User: What surface of the target does this nanobody cover? The target is an HTH cro/C1-type domain-containing protein from Proteus.

Target sequence: MKNKKKKIDIKIGHFIRQRRLVLGLNGKDLAEKLNLSQQQISRYERGECSFSFYTLILFLKALDEDINNYIKCFDFESYLNN

Starting nanobody: QVQLAETGGGLVQPGGARTLSCAASESNIKILFMGWYRQAPGKPRELVAEITDAGDTNYGDSLKGRFTISRDNAANTVNLQMNNLAPEDTALYYCNAEIELPGGDQDYWGQGTQVTVSS

This is the structural model for those sequences.
């Protein structure tokens, strides 16, 4: 259970970072949008912090992503059924 | 100041292979992420592949297993093996790294290396 949750946090964090970089935002830019520190952004992006649903929605809004694009970028069914 | 040096770009025939390399200029730094993004003319920049210092990899959706990223932490170098190249892989490929610094982690980009797959 612990390893599955860690893997999900890593995949979510990597998606967040990938979208940030595609948008040309640095960690400070995203931190300011979310009222977080740059270090907290990095910890989320590395999967060292778990995303609450609320926190995830805030990240997606800051990155101008809808949840459907997020779902399409991850095979949650395969990951969860494992 | 950390600089990222890309090598390996150039002209390739369809179906061909190439290896891109990127090396960081400093040896006493901790690089959290290292990898590659690409941008074709008129298209947005997209993830190709990235790898963490722990070996966790992430690949762009369009690559279908044709590309493999590897990393040498001791040399602060990342390599991208590209196989079965097609004209749609033609792009400017940028090395990217996120480096741990006392004031906060920072993103760095290379100048880019052109890969052109002729039809």
């Amino acid at each position: 259970m612990k390893n599955k949750k860690k893997k999900i946090d890593i995949k979510i964090g990597h998606f967040i970072r990938q979208r940030r970089l595609v948008l040309g935002l640095n960690g400070k830019d995203l931190a300011e949008k979310l009222n977080l520190s740059q270090q907290q952004i990095s910890r989320y992006e590395r999967g060292e912090c778990s995303f609450s649903f609320y926190t995830l929605i805030l990240f997606l809004k800051a990155l101008d992503e809808d949840i459907n694009n997020y779902i399409k970028c991850f095979d949650f069914e395969s990951y969860l059924n494992n | 100041q950390v600089q990222l040096a890309e090598t390996g770009g150039g002209l390739v025939q369809p179906g061909g292979a190439r290896t891109l390399s990127c090396a960081a200029s400093e040896s006493n730094i901790k690089i959290l992420f290292m990898g590659w993004y690409r941008q074709a003319p008129g298209k947005p920049r997209e993830l190709v592949a990235e790898i963490t210092d722990a070996g966790d990899t992430n690949y762009g959706d369009s690559l279908k297993g044709r590309f493999t990223i590897s990393r040498d932490n001791a040399a602060n170098t990342v390599n991208l093996q590209m196989n079965n190249l097609a004209p749609e892989d033609t792009a400017l490929y940028y090395c990217n790294a996120e480096i741990e610094l006392p004031g906060g982690d920072q993103d760095y980009w290379g100048q880019g290396t052109q890969v052109t797959v002729s039809s």

Expert: It covers a helical face bearing the target's R17, R20 and R46, along with I10, H14, Q18, L21, Q38, S42 and E45. Numbering runs sequentially along each chain, not by an antibody scheme. Every structure and binding effect here is computed, not measured.

User: What does N96→W do in the binder's CDR3?

Expert: This candidate scores below the starting design. N96 hydrogen-bonds to the target's R17, and with tryptophan the complex has no reliable pose. The large ring may not fit there.

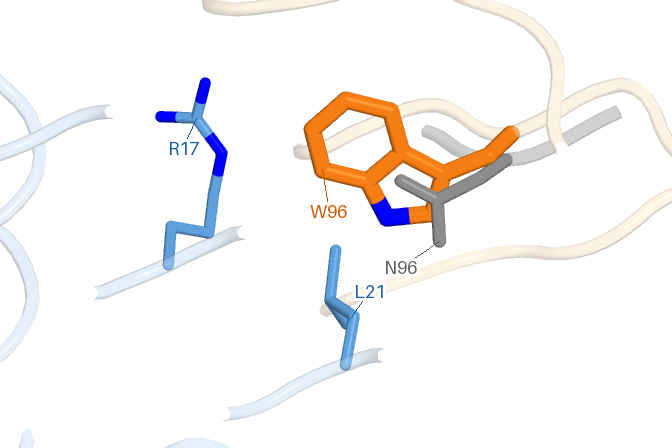
N96→W near R17 and L21, with the old side chain gray, the new one orange and target residues blue. Only one of the repeated predictions is pictured each time, with dashes for its possible hydrogen bonds; a bond that most other predictions lack is treated as absent in the text.

User: And D105→Y with D107→I, both in CDR3?

Expert: The pair is predicted to be harmful. D105 hydrogen-bonds to the target's Q38 through backbone and to S42, while D107 forms salt bridges with R17 and R20 and rests against L21. The candidate cannot be placed confidently, and neither substitution can be blamed alone.

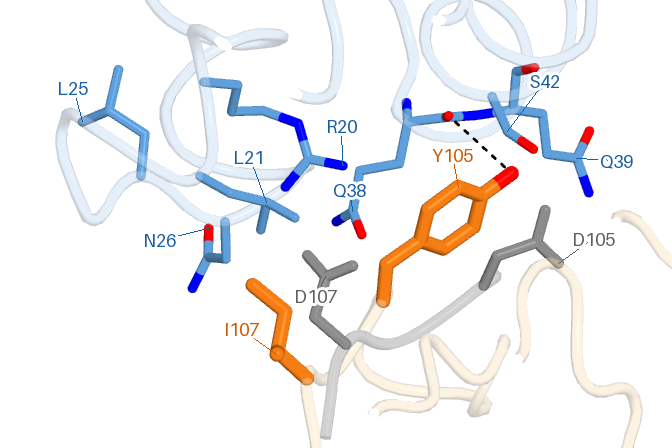
D105→Y and D107→I near the target's R20, L21, Q38 and S42.

User: How about E50→G in CDR2?

Expert: That is expected to be a weaker binder. Glycine removes a salt bridge to the target's R17 and the pose becomes uncertain, suggesting that this acid helps anchor the nanobody.

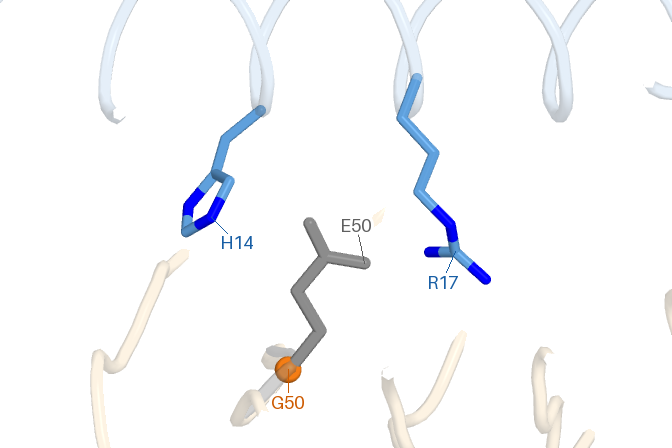
E50→G laid onto the earlier design's pose, beside the target's H14 and R17.

User: What about D105→G with D107→E?

Expert: Together they are predicted to be harmless, with no gain. G105 keeps the backbone bond to the target's Q38 but loses S42. E107 retains R20 and L21 but gives up the R17 salt bridge. The lost contacts seem dispensable here.

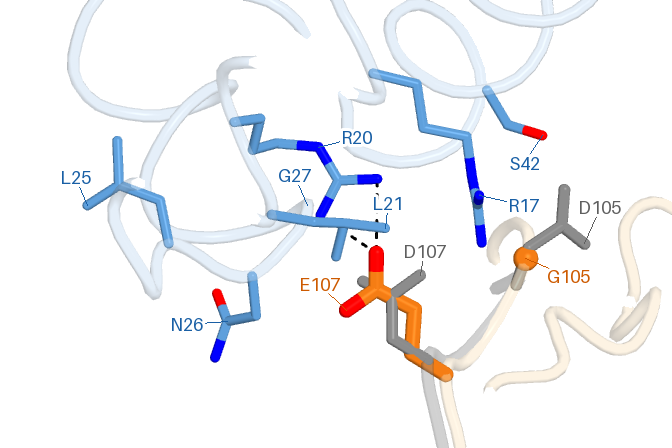
D105→G and D107→E near the target's R17, R20, L21 and S42.

User: And E98→W with D107→S in CDR3?

Expert: This candidate scores far below the start. E98 pairs with the target's R17 and R20 and hydrogen-bonds to S42, though it lies near the like-charged E45. No dependable pose remains, perhaps because two acids go at once, perhaps because tryptophan crowds the site.

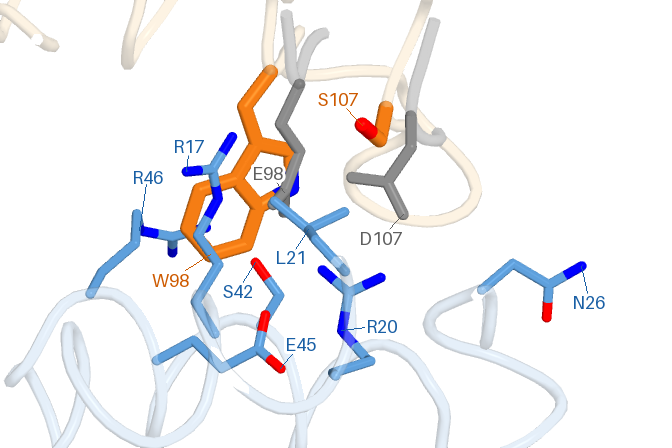
E98→W and D107→S near the target's R17, R20, S42 and E45.

User: Does A97→L in CDR3 change anything?

Expert: It scores about level with the start. Alanine only grazes the target's R17, and leucine makes no consistent contact, so the extra bulk apparently adds nothing.

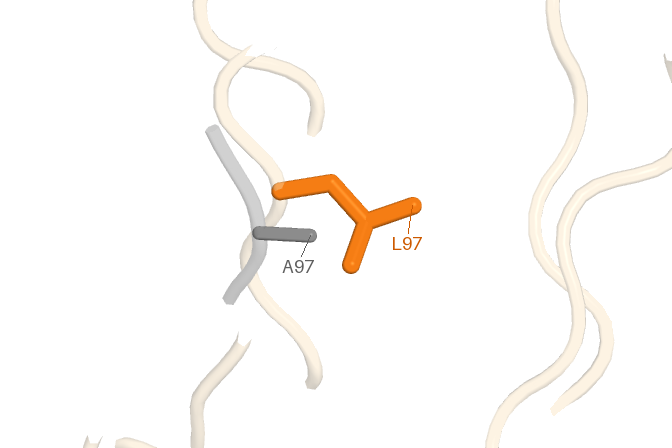
A97→L, with no target residue close enough to be drawn.

User: What about D107→R?

Expert: Predicted binding is about unchanged. Arginine still lies against the target's L21, but trades both salt bridges for a like charge near R17. The pose shifts: the binder's F33, Y37 and N96 lose their contacts with H14, L21 and R17 respectively. The binder's D53 gains a possibly compensating salt bridge to R46, although it also nears the target's E48. The start remains the running best.

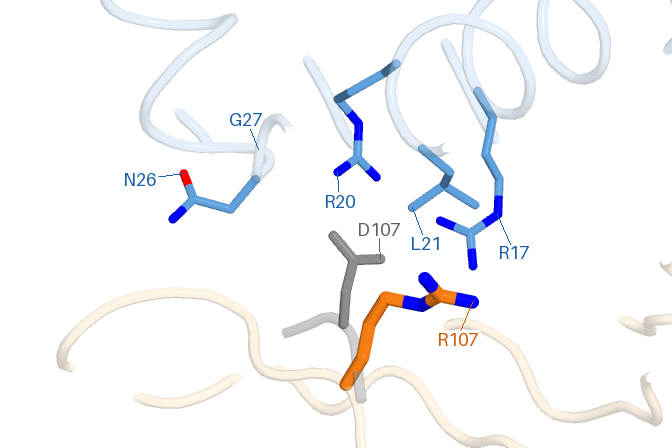
D107→R near the target's R17, R20 and L21.

User: How does L32→Y in CDR1 fare with P102→S in CDR3?

Expert: This is a better predicted binder, and both substitutions enter the running best. Tyrosine lies against the target's R46, as leucine does, while S102 brushes Q39 where proline has no lasting contact. The binder's E100 gains packing and a salt bridge with R46. Meanwhile its F33 loses R46, D56 slips from I10, and E98 loses its bond to S42. This candidate alone cannot apportion the credit.

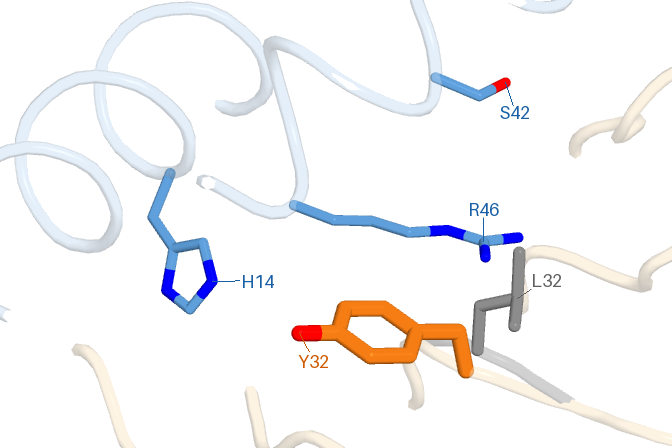
L32→Y near the target's H14, S42 and R46.

User: What does Y32→N do from there?

Expert: It scores below the running best. Asparagine still meets the target's R46, but the binder's E100 loses its contacts with that arginine. A small amide may be a poor replacement for a broad ring.

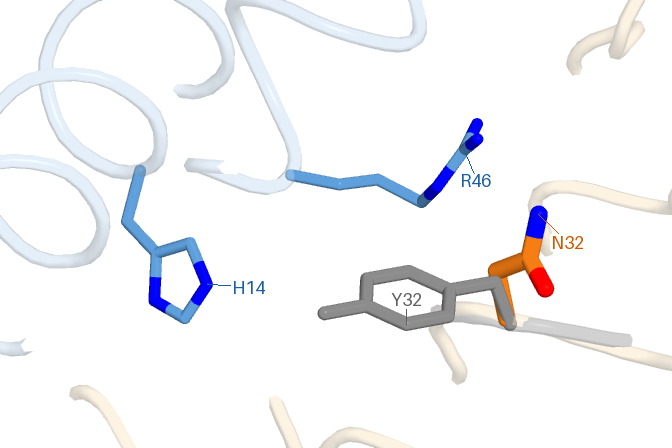
Y32→N near the target's H14 and R46.

User: And E100→Y with D107→R in CDR3?

Expert: A much weaker binder is expected. The acids that pair with the target's R46, R17 and R20 are replaced, and the placement becomes unreliable. D107→R alone is tolerated in the starting design, so the cause could be tyrosine, the combination or the changed background.

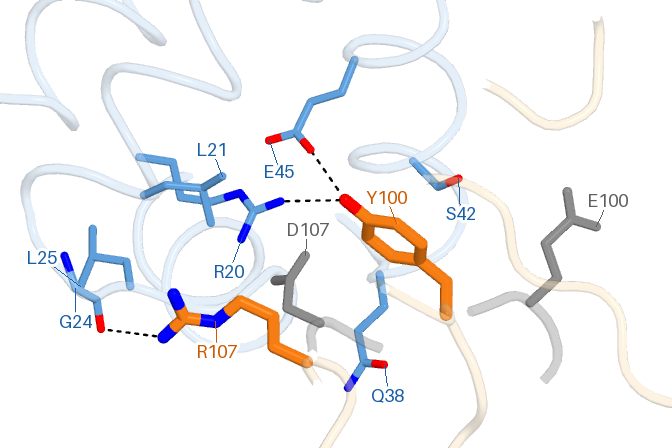
E100→Y and D107→R near the target's R20, L21, S42 and E45.

User: What about Y32→L, keeping S102?

Expert: The reversion is predicted to be harmful. Leucine touches the target's R46, but the binder's E100 again loses hold of it. This isolates a contribution from tyrosine, whose ring plausibly suits arginine's flat, charged end.

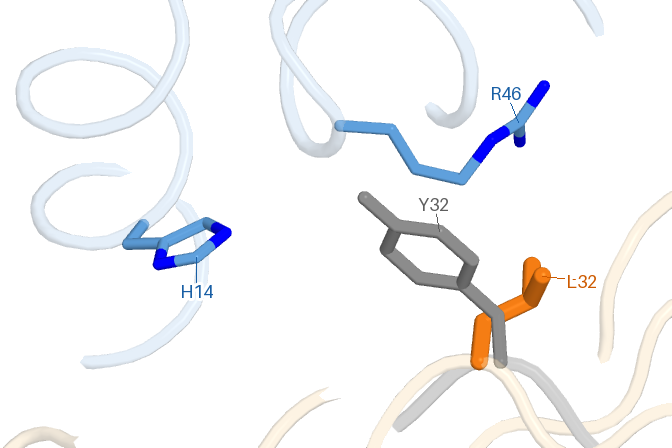
Y32→L near the target's H14 and R46.

User: And F33→D in CDR1?

Expert: It is a far poorer predicted binder. F33 packs against the target's H14 and R17, and aspartate leaves no trustworthy pose. Even beside an arginine, a charge apparently cannot replace that aromatic surface.

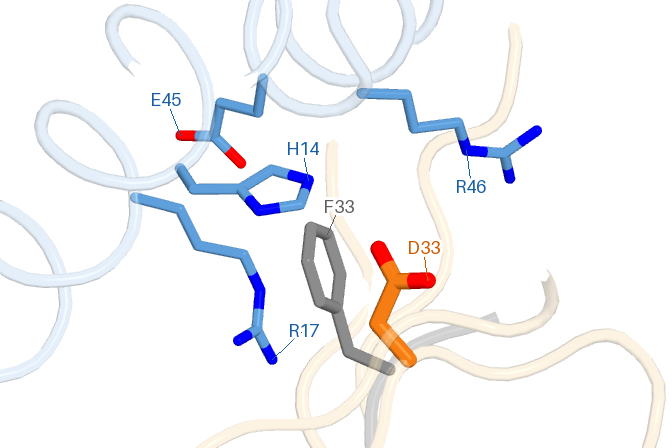
F33→D laid onto the earlier design's pose, near the target's H14, R17, E45 and R46.

User: How does D56→Y in CDR2 do?

Expert: It scores above the running best and takes its place. Aspartate hardly reaches the target's I10 and H14, whereas tyrosine packs against both. The binder's E50 also gains a hydrogen bond to Q18, and N58 one to H14, so CDR2 as a whole may sit better.

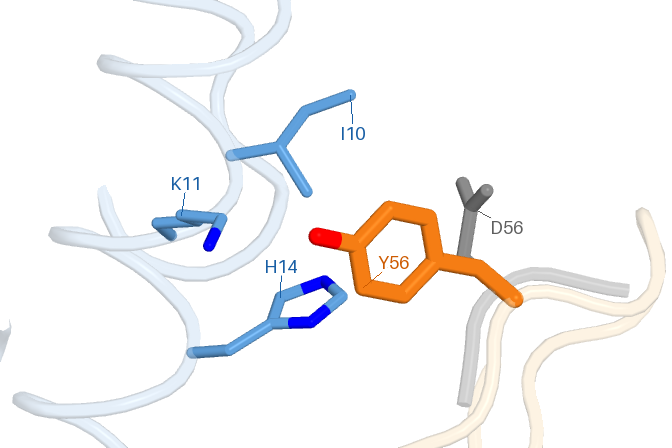
D56→Y near the target's I10, K11 and H14.

User: What about T52→S, also in CDR2?

Expert: The substitution is predicted to be very harmful. Both residues only skim the target's H14, so direct contact does not explain it. The binder loses the E50 and N58 bonds to Q18 and H14 and D107's packing against L21, though D105 gains a bond to S42. Threonine's methyl may support the loop's shape.

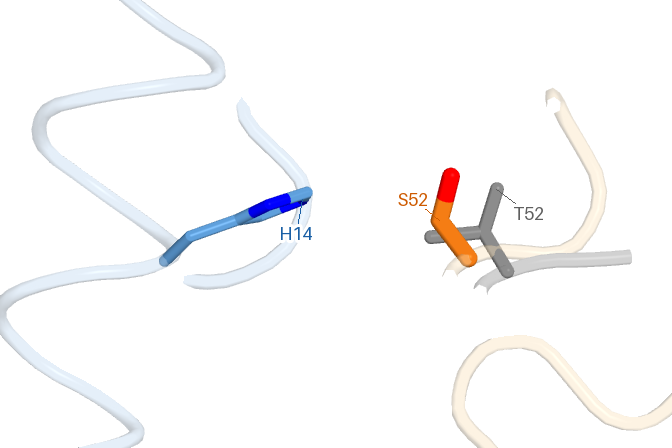
T52→S beside the target's H14.

User: And Y56→E?

Expert: It scores about the same as the running best, which keeps Y56. Glutamate makes only glancing contact with the target's I10 and H14, so tyrosine's packing is probably not essential. The contacts leave unclear why it fares so differently from aspartate.

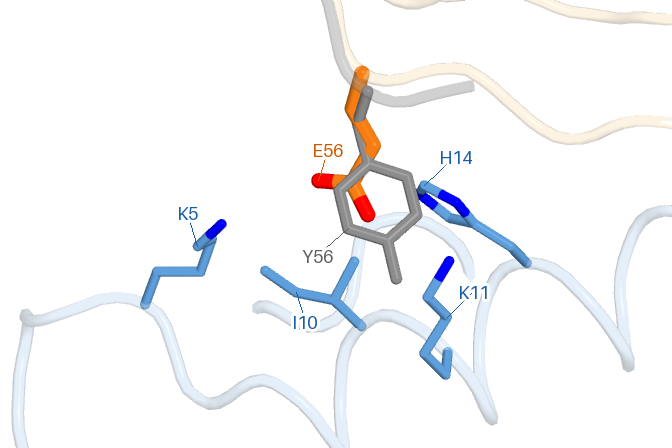
Y56→E near the target's K5, I10, K11 and H14.

User: How about N96→G with E100→W?

Expert: This candidate is expected to be a far weaker binder. The hydrogen bond to the target's R17 and the salt bridge to R46 disappear, and neither new residue makes stable contact. The result fits a role for N96 without isolating it.

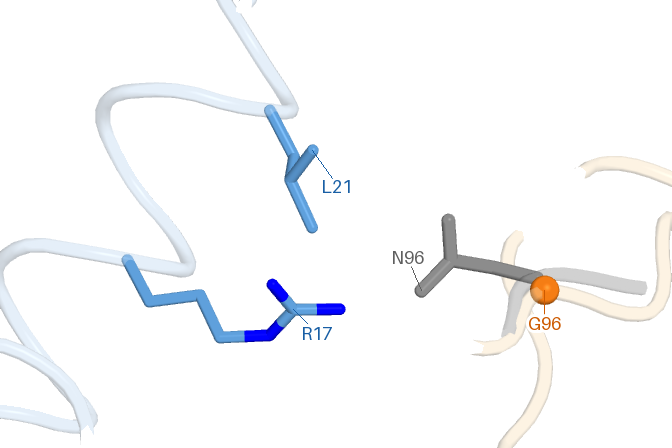
N96→G near the target's R17 and L21.

User: What does E100→K do alone?

Expert: It is predicted to be harmless, and the running best stays. Lysine loses the salt bridge to the target's R46 and finds no regular partner. That bridge therefore seems optional here, and Y32's benefit probably does not rest on it.

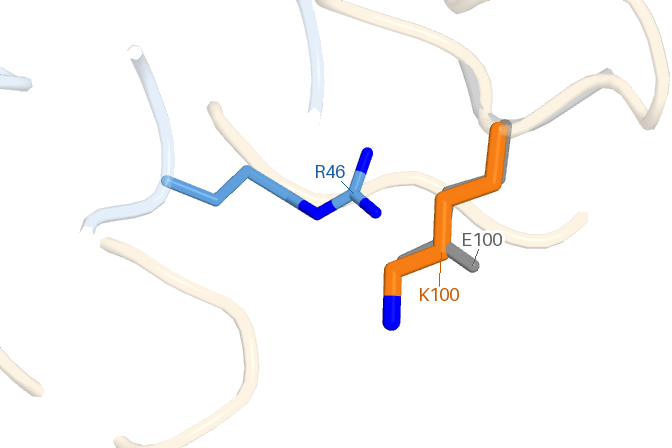
E100→K beside the target's R46.

User: And E98→N?

Expert: It is predicted to be helpful and joins the running best. E98 pairs with the target's R17 but sits close to E45, while asparagine only brushes R17. Relieving the repulsion likely outweighs the lost salt bridge, since the binder's E50 and D107 still pair with R17.

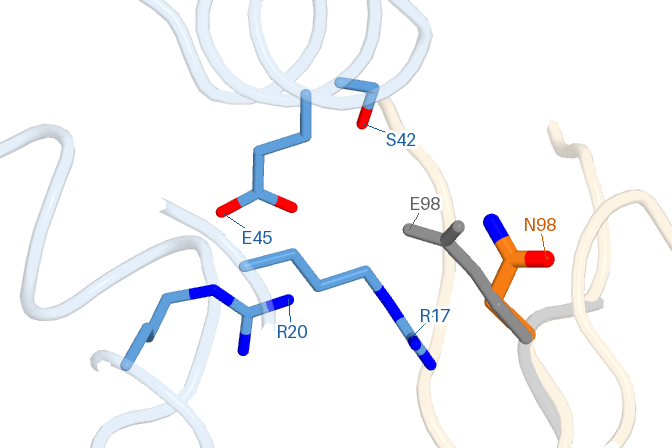
E98→N near the target's R17, R20, S42 and E45.

User: Which design is best overall?

Expert: The one carrying L32→Y, D56→Y, E98→N and P102→S. It scores far above the start, with a confidently predicted interface.

Final nanobody: QVQLAETGGGLVQPGGARTLSCAASESNIKIYFMGWYRQAPGKPRELVAEITDAGYTNYGDSLKGRFTISRDNAANTVNLQMNNLAPEDTALYYCNANIELSGGDQDYWGQGTQVTVSS

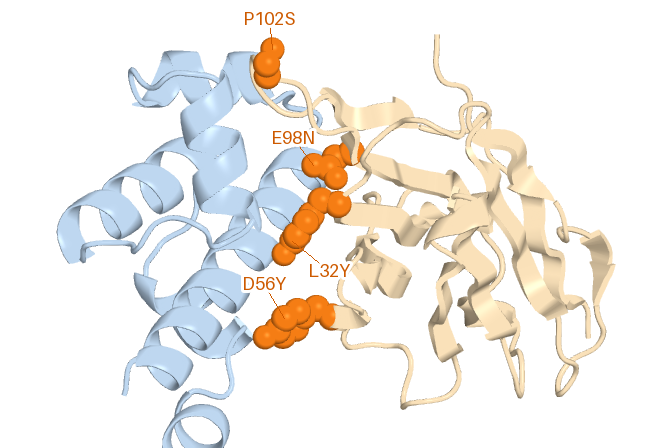
The final complex, with the target pale blue, the binder pale orange and side chains that differ from the start as orange spheres.

User: What does this target want from a binder?

Expert: The predictions favor surrounding the target's R17 with an acid at binder position 50, an aromatic ring at 33 and a small hydrogen-bonding amide at 96. They favor tyrosine at 32 against R46, threonine at 52, and a neutral amide at 98 near the target's E45. At 56, beside I10 and H14, tyrosine and glutamate both serve.

In the final model, the binder's D107 pairs with R17 and R20, and D105 with R46, although both positions tolerate some change in the starting design. Framework residues Y37 and W109 cover the target's L21, and L47 meets Q18.

The predictions argue against bulk at 96, glycine at 50, aspartate at 33, serine at 52, and leucine or asparagine at 32. Every paired substitution that puts an aromatic ring in place of a CDR3 acid also scores lower, though the rings are never tested alone.